# Minibinder design review: an Enterobacterales relaxase target

The target is a relaxase/mobilization nuclease domain-containing protein from Enterobacterales.

Target sequence: MKGMQKIKRGKQFAGVVLYSLKSGPHHNVMPYVIGGNMTGSTVAELISGFESSRQLRHDVTKPVWHNSLRLPNGETLSARQWAAFADDYMTRMGFTETHLRCYILHDDADGQHIHIIASRINMVGGKLYLGKNENLISTRIISELERIHGLTETTPATSSRPQAKRKTLTQ

Starting binder sequence: LEELKRFFRELLARDDVQLDELYRIYKYLVEKLEETKREGTTKELQAKVDFLESFILIVSIMIENFEKELERRGIKPNQ

Predicted starting complex, target first:
């Protein structure tokens, strides 16, 4: 499993939902929602659902959270396997079950990836997901999950290695 | 604002966008954002700023996905 190496935050859910559900130039299958905790799966339903979290915290300027997880060449997962991987990933990243999220599968000719869209605003009490050091933590979690799920271990292109940090700390 | 929304929809609908075009679009949007911020702080200008920031985010995701796909394939020009 290759993770998206940079988690992104945004102001508006509509654009990320529209982009994530849009066919690419070489898609054999239309992208679709495979998991998460949203009650619907259409563009309108997803946007409406995510916007309900914004009603709790109008002061949050970037409530959108996005990451993409990509498999190495020649590997595939079923939609069920992808959803299970993504659920575990979101739990380990520190999202509780009341942070809205959806996972959208892209299964194109060149391989598989998912888009994960989440709200940083908790539906219970409006608490904000802070995500301290989340890119480093994401890299570590993806490596752990690859081992757990028997996938090919990968090295992110833009992340530092944990051993490089250990050398710095011990020196 | 309506012109920017049309541009966004047209970009999403295209199936032939190249990476260097995405870089040029990104640069254009960043320059447009800065220009819009210099024009003032009215409600209409703020809506345009908010849309531009969202549009820039989406283009940055498109760029990163394109770059990661090329890296995944391992294609080098000197091969």
């Amino acid at each position: 499993m290759k993770g998206m190496q940079k988690i992104k935050r945004g102001k508006q859910f509509a654009g990320v939902v529209l982009y994530s559900l849009k066919s690419g130039p070489h898609h054999n299958v239309m992208p679709y929602v495979i998991g998460g905790n949203m009650t619907g799966s259409t563009v309108a339903e997803l946007i409406s659902g995510f916007e309900s979290s914004r009603q709790l915290r109008h002061d949050v300027t970037k409530p959108v959270w996005h990451n993409s997880l990509r498999l190495p060449n020649g590997e595939t997962l079923s939609a069920r396997q992808w959803a299970a991987f993504a659920d575990d990933y979101m739990t380990r990243m520190g999202f509780t079950e009341t942070h809205l999220r959806c996972y959208i599968l892209h299964d194109d000719a060149d391989g598989q990836h998912i888009h994960i869209i989440a709200s940083r605003i908790n539906m219970v009490g409006g608490k904000l997901y802070l995500g301290k050091n989340e890119n480093l933590i994401s890299t570590r979690i993806i490596s752990e999950l690859e081992r757990i799920h028997g996938l090919t271990e990968t090295t992110p292109a833009t992340s530092s290695r944990p051993q490089a940090k250990r050398k710095t700390l011990t020196q | 604002l309506e012109e920017l929304k049309r541009f966004f929809r047209e970009l999403l609908a295209r199936d032939d966008v190249q990476l260097d075009e995405l870089y040029r679009i990104y640069k254009y949007l960043v320059e447009k954002l800065e220009e819009t911020k210099r024009e003032g702080t009215t409600k209409e200008l703020q809506a345009k700023v908010d849309f531009l920031e969202s549009f820039i985010l989406i283009v940055s995701i498109m760029i990163e996905n394109f770059e990661k796909e090329l890296e995944r394939r391992g294609i080098k020009p000197n091969q």

All structures and binding outcomes here are computed predictions, not measurements.

## Trial 1: Asn65Asp

Asn65, on the binder's third helix, hydrogen-bonds to target Tyr19. With Asn65Asp, the binder's predicted hold on the target tightens greatly.

Asp65 keeps that bond, rests against Tyr19 and adds a salt bridge to target Arg70. The likely benefit is a complementary charge with almost no change in size. This variant becomes the parent, the design on which further mutations are made.

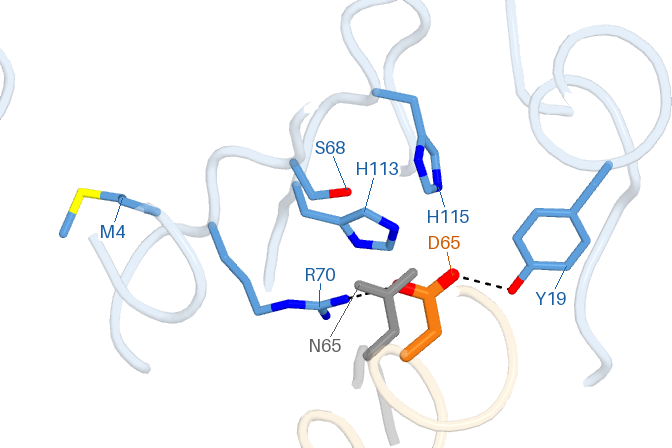
Asn65Asp, with the old side chain gray, the new one orange and target residues, including Tyr19, Arg70 and His115, blue. In every panel, a dashed line is a polar contact in that particular model; a bond that most other predictions lack is treated as absent in the text.

## Trial 2: Ile58Leu

Ile58, on binder helix 3, sits against target Gly15, Val16 and Tyr19. With Ile58Leu, predicted binding weakens sharply.

Leu58 retains only Tyr19, although binder Leu57 and Ile61 now reach target Val16. Leucine branches farther from the backbone than isoleucine and probably fits this patch less closely. Ile58 stays.

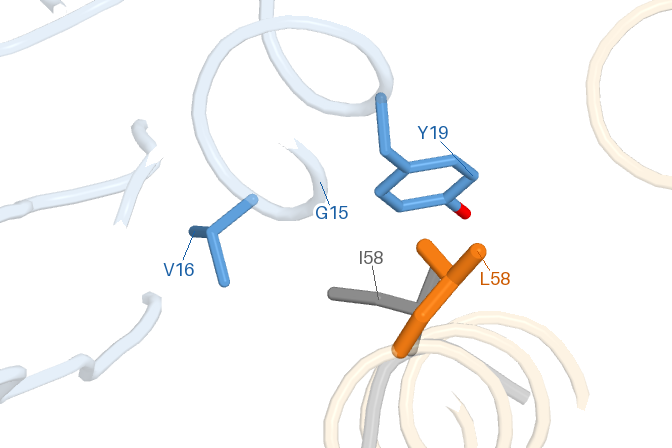
Ile58Leu beside target Gly15, Val16 and Tyr19.

## Trial 3: Asp50Ala and Arg73Lys

On binder helix 3, Asp50 forms a salt bridge with target Lys11, while Arg73 grazes target His26. The model says Asp50Ala with Arg73Lys greatly weakens the interface.

Ala50 loses Lys11 and only brushes target Gln12, whereas Lys73 pairs with target Asp110. Binder Phe8, Leu12 and Ser54 also lose some packing. Removing Asp50 may be the larger cost, but this trial cannot separate the mutations. Neither is kept.

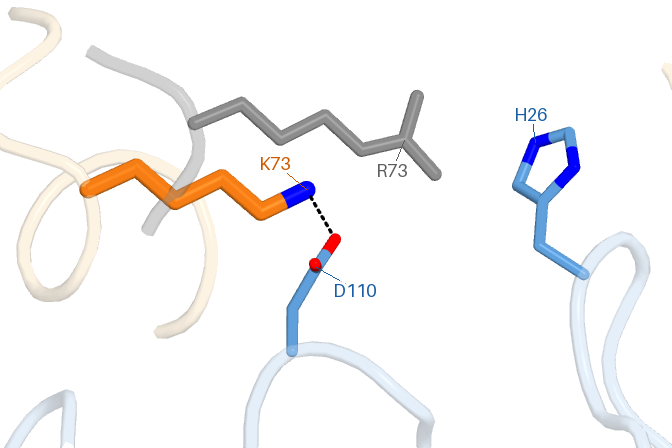
Arg73Lys with target His26 and Asp110.

## Trial 4: Leu12Phe

Leu12, on binder helix 1, lies against target Leu18 and Tyr19. Leu12Phe sends predicted binding far down relative to the parent.

Phe12 keeps both contacts and adds target Lys22, but binder Phe8 loses its packing with target Gly15, as does binder Ser54 with target Gln12. The larger ring may disturb how the helices sit. Leu12 remains.

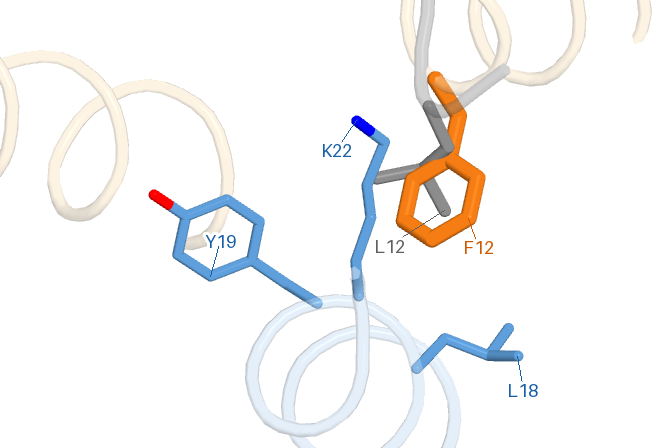
Leu12Phe near target Leu18, Tyr19 and Lys22.

## Trial 5: Lys68Trp

Lys68, on binder helix 3, lies alongside target Arg70. Checked in silico, Lys68Trp looks like an upgrade.

Trp68 contacts target Arg70 and His113. A broad aromatic ring plausibly suits these side chains, and the swap also removes a positive charge beside the arginine. Trp68 joins Asp65 in the parent.

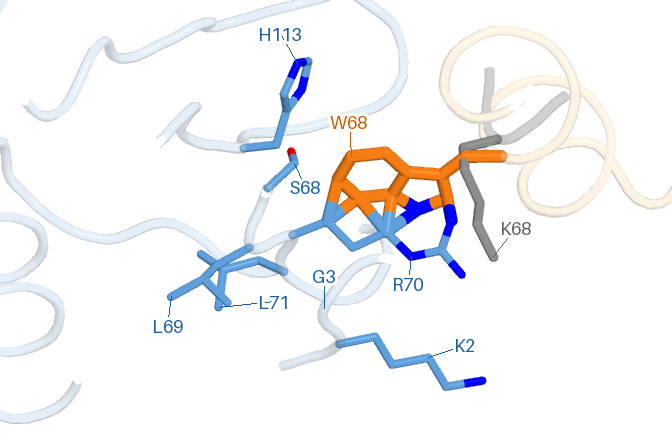
Lys68Trp among target residues including Ser68, Arg70 and His113.

## Trial 6: Arg73Asn

In this parent, Arg73, near the end of binder helix 3, forms a salt bridge with target Asp110. Predicted binding under Arg73Asn is preserved.

The shorter, neutral Asn73 hardly reaches Asp110, which suggests that the bridge contributes little. The parent keeps Arg73.

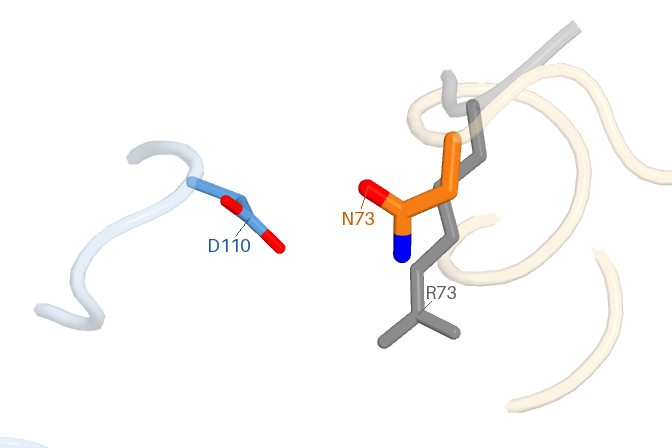
Arg73Asn next to target Asp110.

## Trial 7: Ile58Phe and Glu64Leu

Binder Ile58 contacts target Gly15, Val16 and Tyr19. Farther along helix 3, Glu64 touches target Met4, hydrogen-bonds to the backbone of target Gln5 and pairs with target Lys8. With Ile58Phe and Glu64Leu, the modelled hold on the target loosens drastically.

The binder cannot be placed reliably, so there are no new contacts to interpret. Crowding at position 58 and loss of charge at 64 are both plausible causes. Both mutations are dropped.

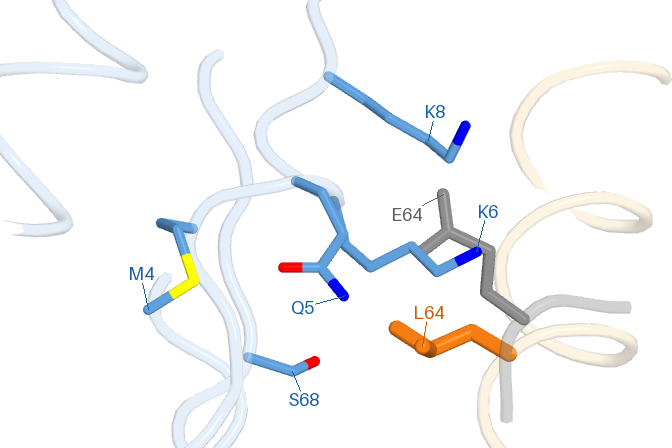
Glu64Leu with target residues including Met4, Gln5 and Lys8.

## Trial 8: Met62Gln

Met62, on binder helix 3, leans on target Tyr19. With Met62Gln, computed binding holds steady.

Gln62 makes the same contact, so a flexible side chain of similar length seems sufficient even when polar. Met62 is retained.

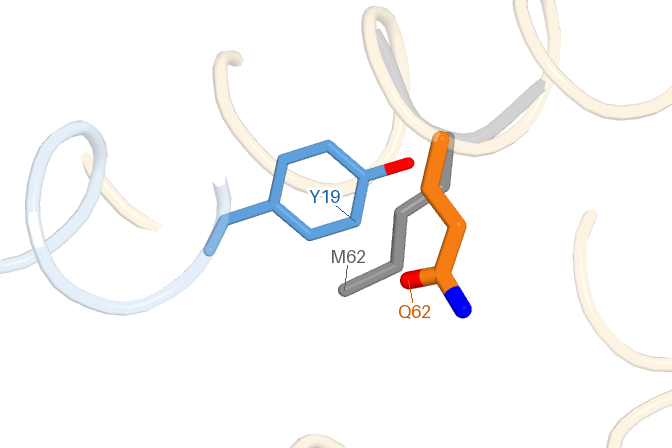
Met62Gln beside target Tyr19.

## Trial 9: Ile58Val and Arg72Gln

Binder Ile58 covers target Gly15, Val16 and Tyr19. Arg72, late in the same helix, hydrogen-bonds to target Asn73 and the backbone of target Asp110, with which it also forms a salt bridge. The model says Ile58Val with Arg72Gln strengthens the interface.

Val58, branched near the backbone like isoleucine, keeps the same partners. Gln72 still touches Asn73 and Asp110 but gives up the polar bonds. New hydrogen bonds link binder Leu12, Ser54 and Asp65 to target Lys22, Gln12 and His115, respectively. The binder may be settling better overall, though neither mutation can be credited alone. Both enter the parent.

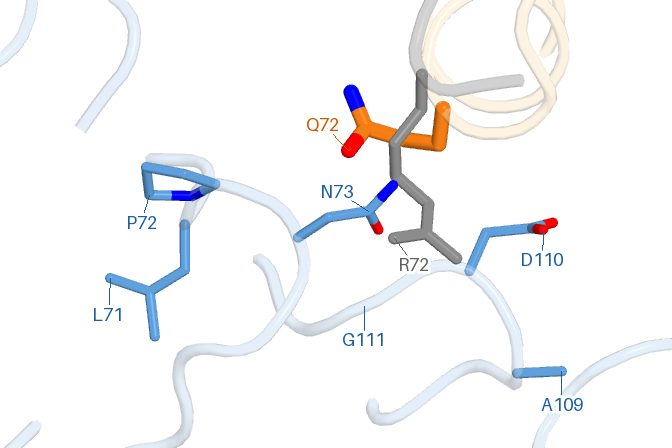
Arg72Gln near target loop residues including Asn73 and Asp110.

## Trial 10: Arg73Lys

Binder Arg73 contacts target Asp110 and forms a salt bridge with it. Arg73Lys, now made alone, leaves predicted binding flat against the parent.

Lys73 reproduces both interactions. This points to Asp50Ala as the likelier source of the loss in trial 3, although the parent has changed since. Arg73 stays.

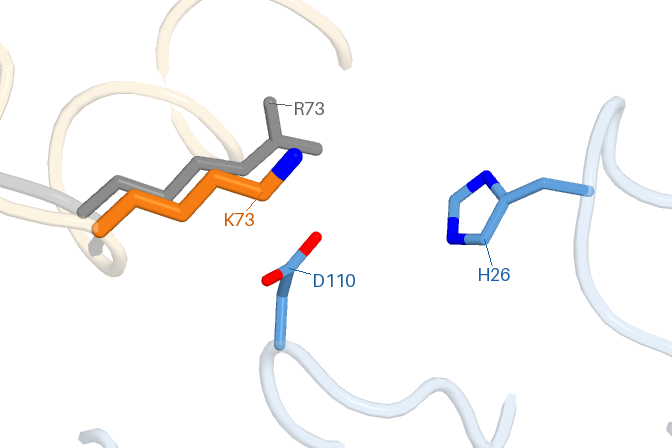
Arg73Lys alongside target His26 and Asp110.

## Trial 11: Glu53Ile

Glu53, on binder helix 3, lies against target Lys11 and pairs with its charge. Checked in silico, Glu53Ile looks like a wash.

Ile53 touches target Gly10, Lys11 and Lys62, and binder Leu57 gains contacts too, but neither position 53 nor binder Asp50 now has a salt bridge to Lys11. Added packing may offset the lost charge pairing. The parent is unchanged.

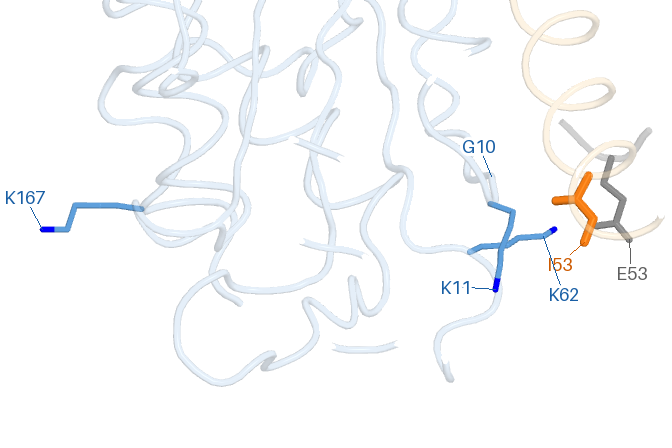
Glu53Ile with target residues including Gly10, Lys11 and Lys62.

## Trial 12: Ser54Gly and Gln72Arg

On binder helix 3, Ser54 rests against target Gln12 and hydrogen-bonds to its backbone, while Gln72 touches target Asn73 and Asp110. Under Ser54Gly and Gln72Arg, predicted binding is impaired.

Gly54 has little contact with Gln12. Arg72 regains its salt bridge to Asp110 as binder Arg73 loses its own. Glycine may cost both contact and helix stability, but the returning arginine could also contribute. Neither is carried forward.

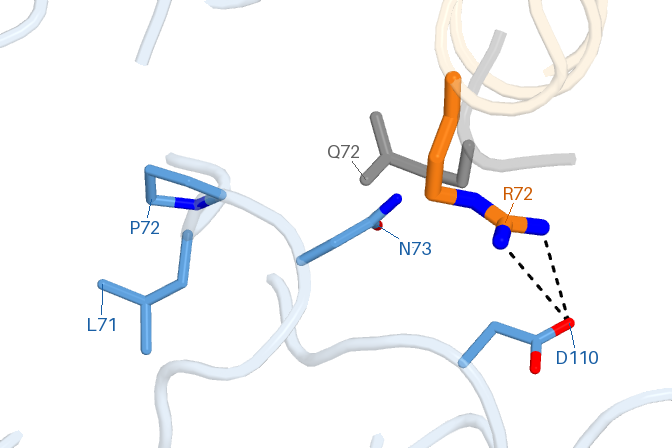
Gln72Arg beside target Leu71, Pro72, Asn73 and Asp110.

## Trial 13: Phe51Glu

Phe51, on binder helix 3, only skims target Gln12. With Phe51Glu, the predicted hold on the target is essentially unchanged.

Glu51 is just as peripheral, which probably explains why such different chemistry matters so little. The parent keeps Phe51.

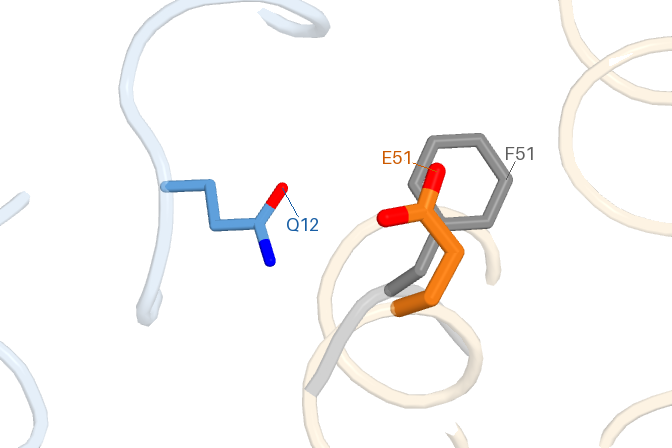
Phe51Glu near target Gln12.

## Trial 14: Glu64Asp

Glu64, on binder helix 3, forms a salt bridge with target Lys8. With Glu64Asp, modelled binding holds steady.

Asp64 keeps that bridge and adds another to target Lys6, with no evident benefit. Negative charge may matter more here than side-chain length. Glu64 remains.

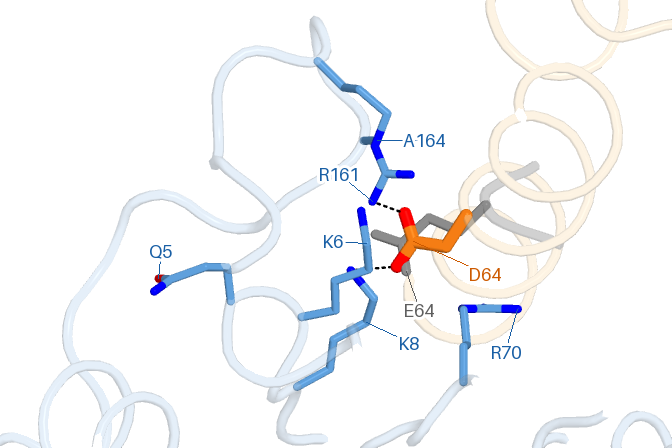
Glu64Asp among target residues including Lys6 and Lys8.

## Trial 15: Val49Ala and Leu57Phe

On binder helix 3, Val49 has only glancing contact with target Lys11, while Leu57 lies on target strand residues Lys8 and Arg9. The model says Val49Ala with Leu57Phe leaves the interface about as strong as before.

Ala49 has no consistent partner. Phe57 keeps the leucine's contacts and extends to target Gly10, Val16, Val64 and His66. The contacts do not explain why this wider coverage brings no gain. Neither mutation is adopted.

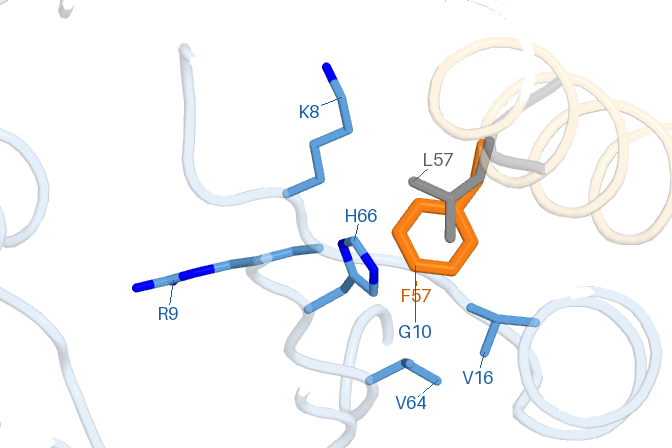
Leu57Phe with target Lys8, Arg9, Gly10, Val16, Val64 and His66.

## Trial 16: Phe8Leu and Gln72Met

Phe8, on binder helix 1, sits against target Gly15, and Gln72, on helix 3, touches target Asn73 and Asp110. Phe8Leu with Gln72Met leaves predicted binding level with the parent.

Leu8 scarcely reaches Gly15 and Met72 keeps only Asn73, while binder Leu12 picks up target Leu18. Both positions appear tolerant, unless opposing effects cancel. Phe8 and Gln72 stay.

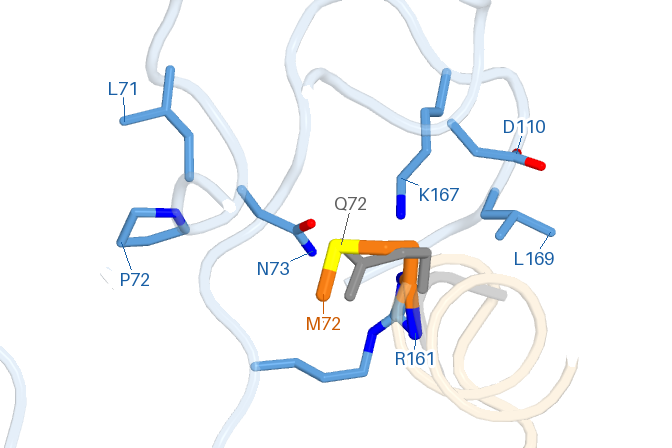
Gln72Met near target residues including Asn73 and Asp110.

## Trial 17: Glu53Asp

Glu53, on binder helix 3, has its salt bridge to target Lys11. Checked in silico, Glu53Asp looks like an even trade.

Asp53 still touches Lys11, now hydrogen-bonding to its backbone, and pairs instead with target Lys62. One lysine apparently substitutes for the other. Glu53 is retained.

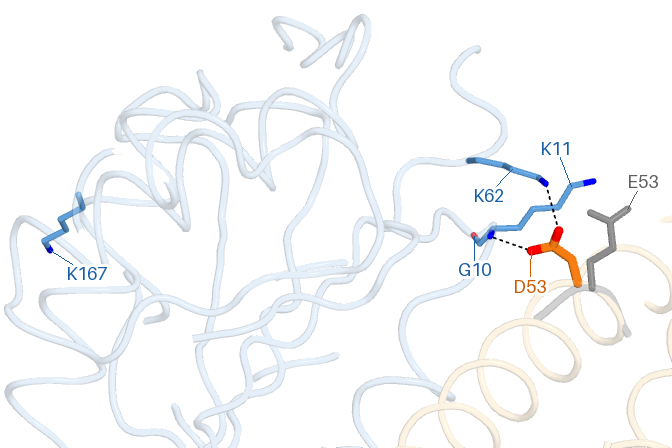
Glu53Asp beside target residues including Lys11 and Lys62.

## Trial 18: Glu64Lys

Glu64, on binder helix 3, pairs with the positive charge of target Lys8. Predicted binding under Glu64Lys is severely impaired.

Lys64 loses the salt bridge and makes only faint contact with target Lys8 and Arg70. Attraction has probably given way to repulsion. A need for negative charge here also fits the tolerated aspartate and the poor result for the variant containing leucine. Glu64 stays.

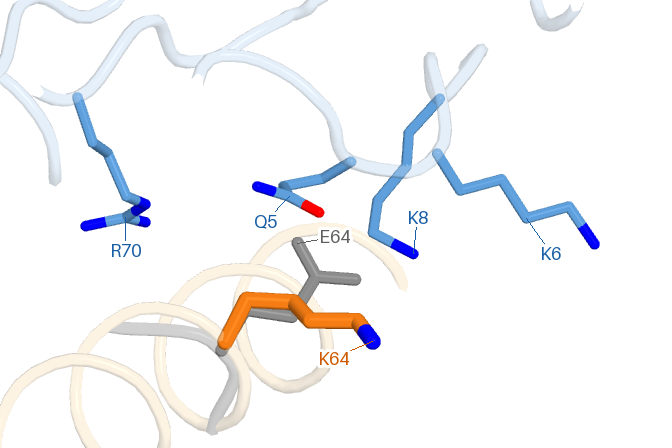
Glu64Lys with target Gln5, Lys6, Lys8 and Arg70.

## Ile58Val, Asn65Asp, Lys68Trp and Arg72Gln together

The best design overall is the variant from trial 9, which carries these four mutations. It is predicted to bind far better than the start, and its interface is modelled with confidence.

Final binder sequence: LEELKRFFRELLARDDVQLDELYRIYKYLVEKLEETKREGTTKELQAKVDFLESFILVVSIMIEDFEWELEQRGIKPNQ

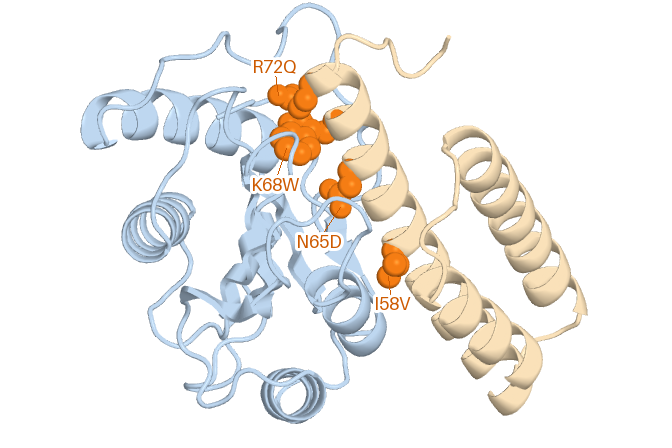
The final complex, with the target pale blue, the binder pale orange and the side chains that differ from the start as orange spheres.

## What this target wants from a binder

The predictions favor an interface carried by binder helix 3, with support from helix 1. The clearest preferences are aspartate at binder position 65, meeting target Tyr19 and Arg70; an acidic residue at 64, facing target Lys8; and tryptophan at 68, against target Arg70. Binder position 58 suits a compact, beta-branched side chain, valine or isoleucine, over target Gly15, Val16 and Tyr19. Leucine is preferred to phenylalanine at binder position 12.

Paired mutations give weaker support for keeping binder Asp50, Ser54 and a neutral residue at 72. Binder Ile61 contacts target Lys8, Tyr19 and His66 but is untested. Binder positions 51, 53, 62 and 73 accept the single substitutions tried, and 8, 49 and 57 accept theirs within pairs, all without predicted gain.

The predictions argue against positive charge at binder position 64, leucine at 58, phenylalanine at 12, and the combination of Phe58 with Leu64. They favor close fit and matched charge at the key positions, while an extra salt bridge or wider contact does not by itself improve predicted binding.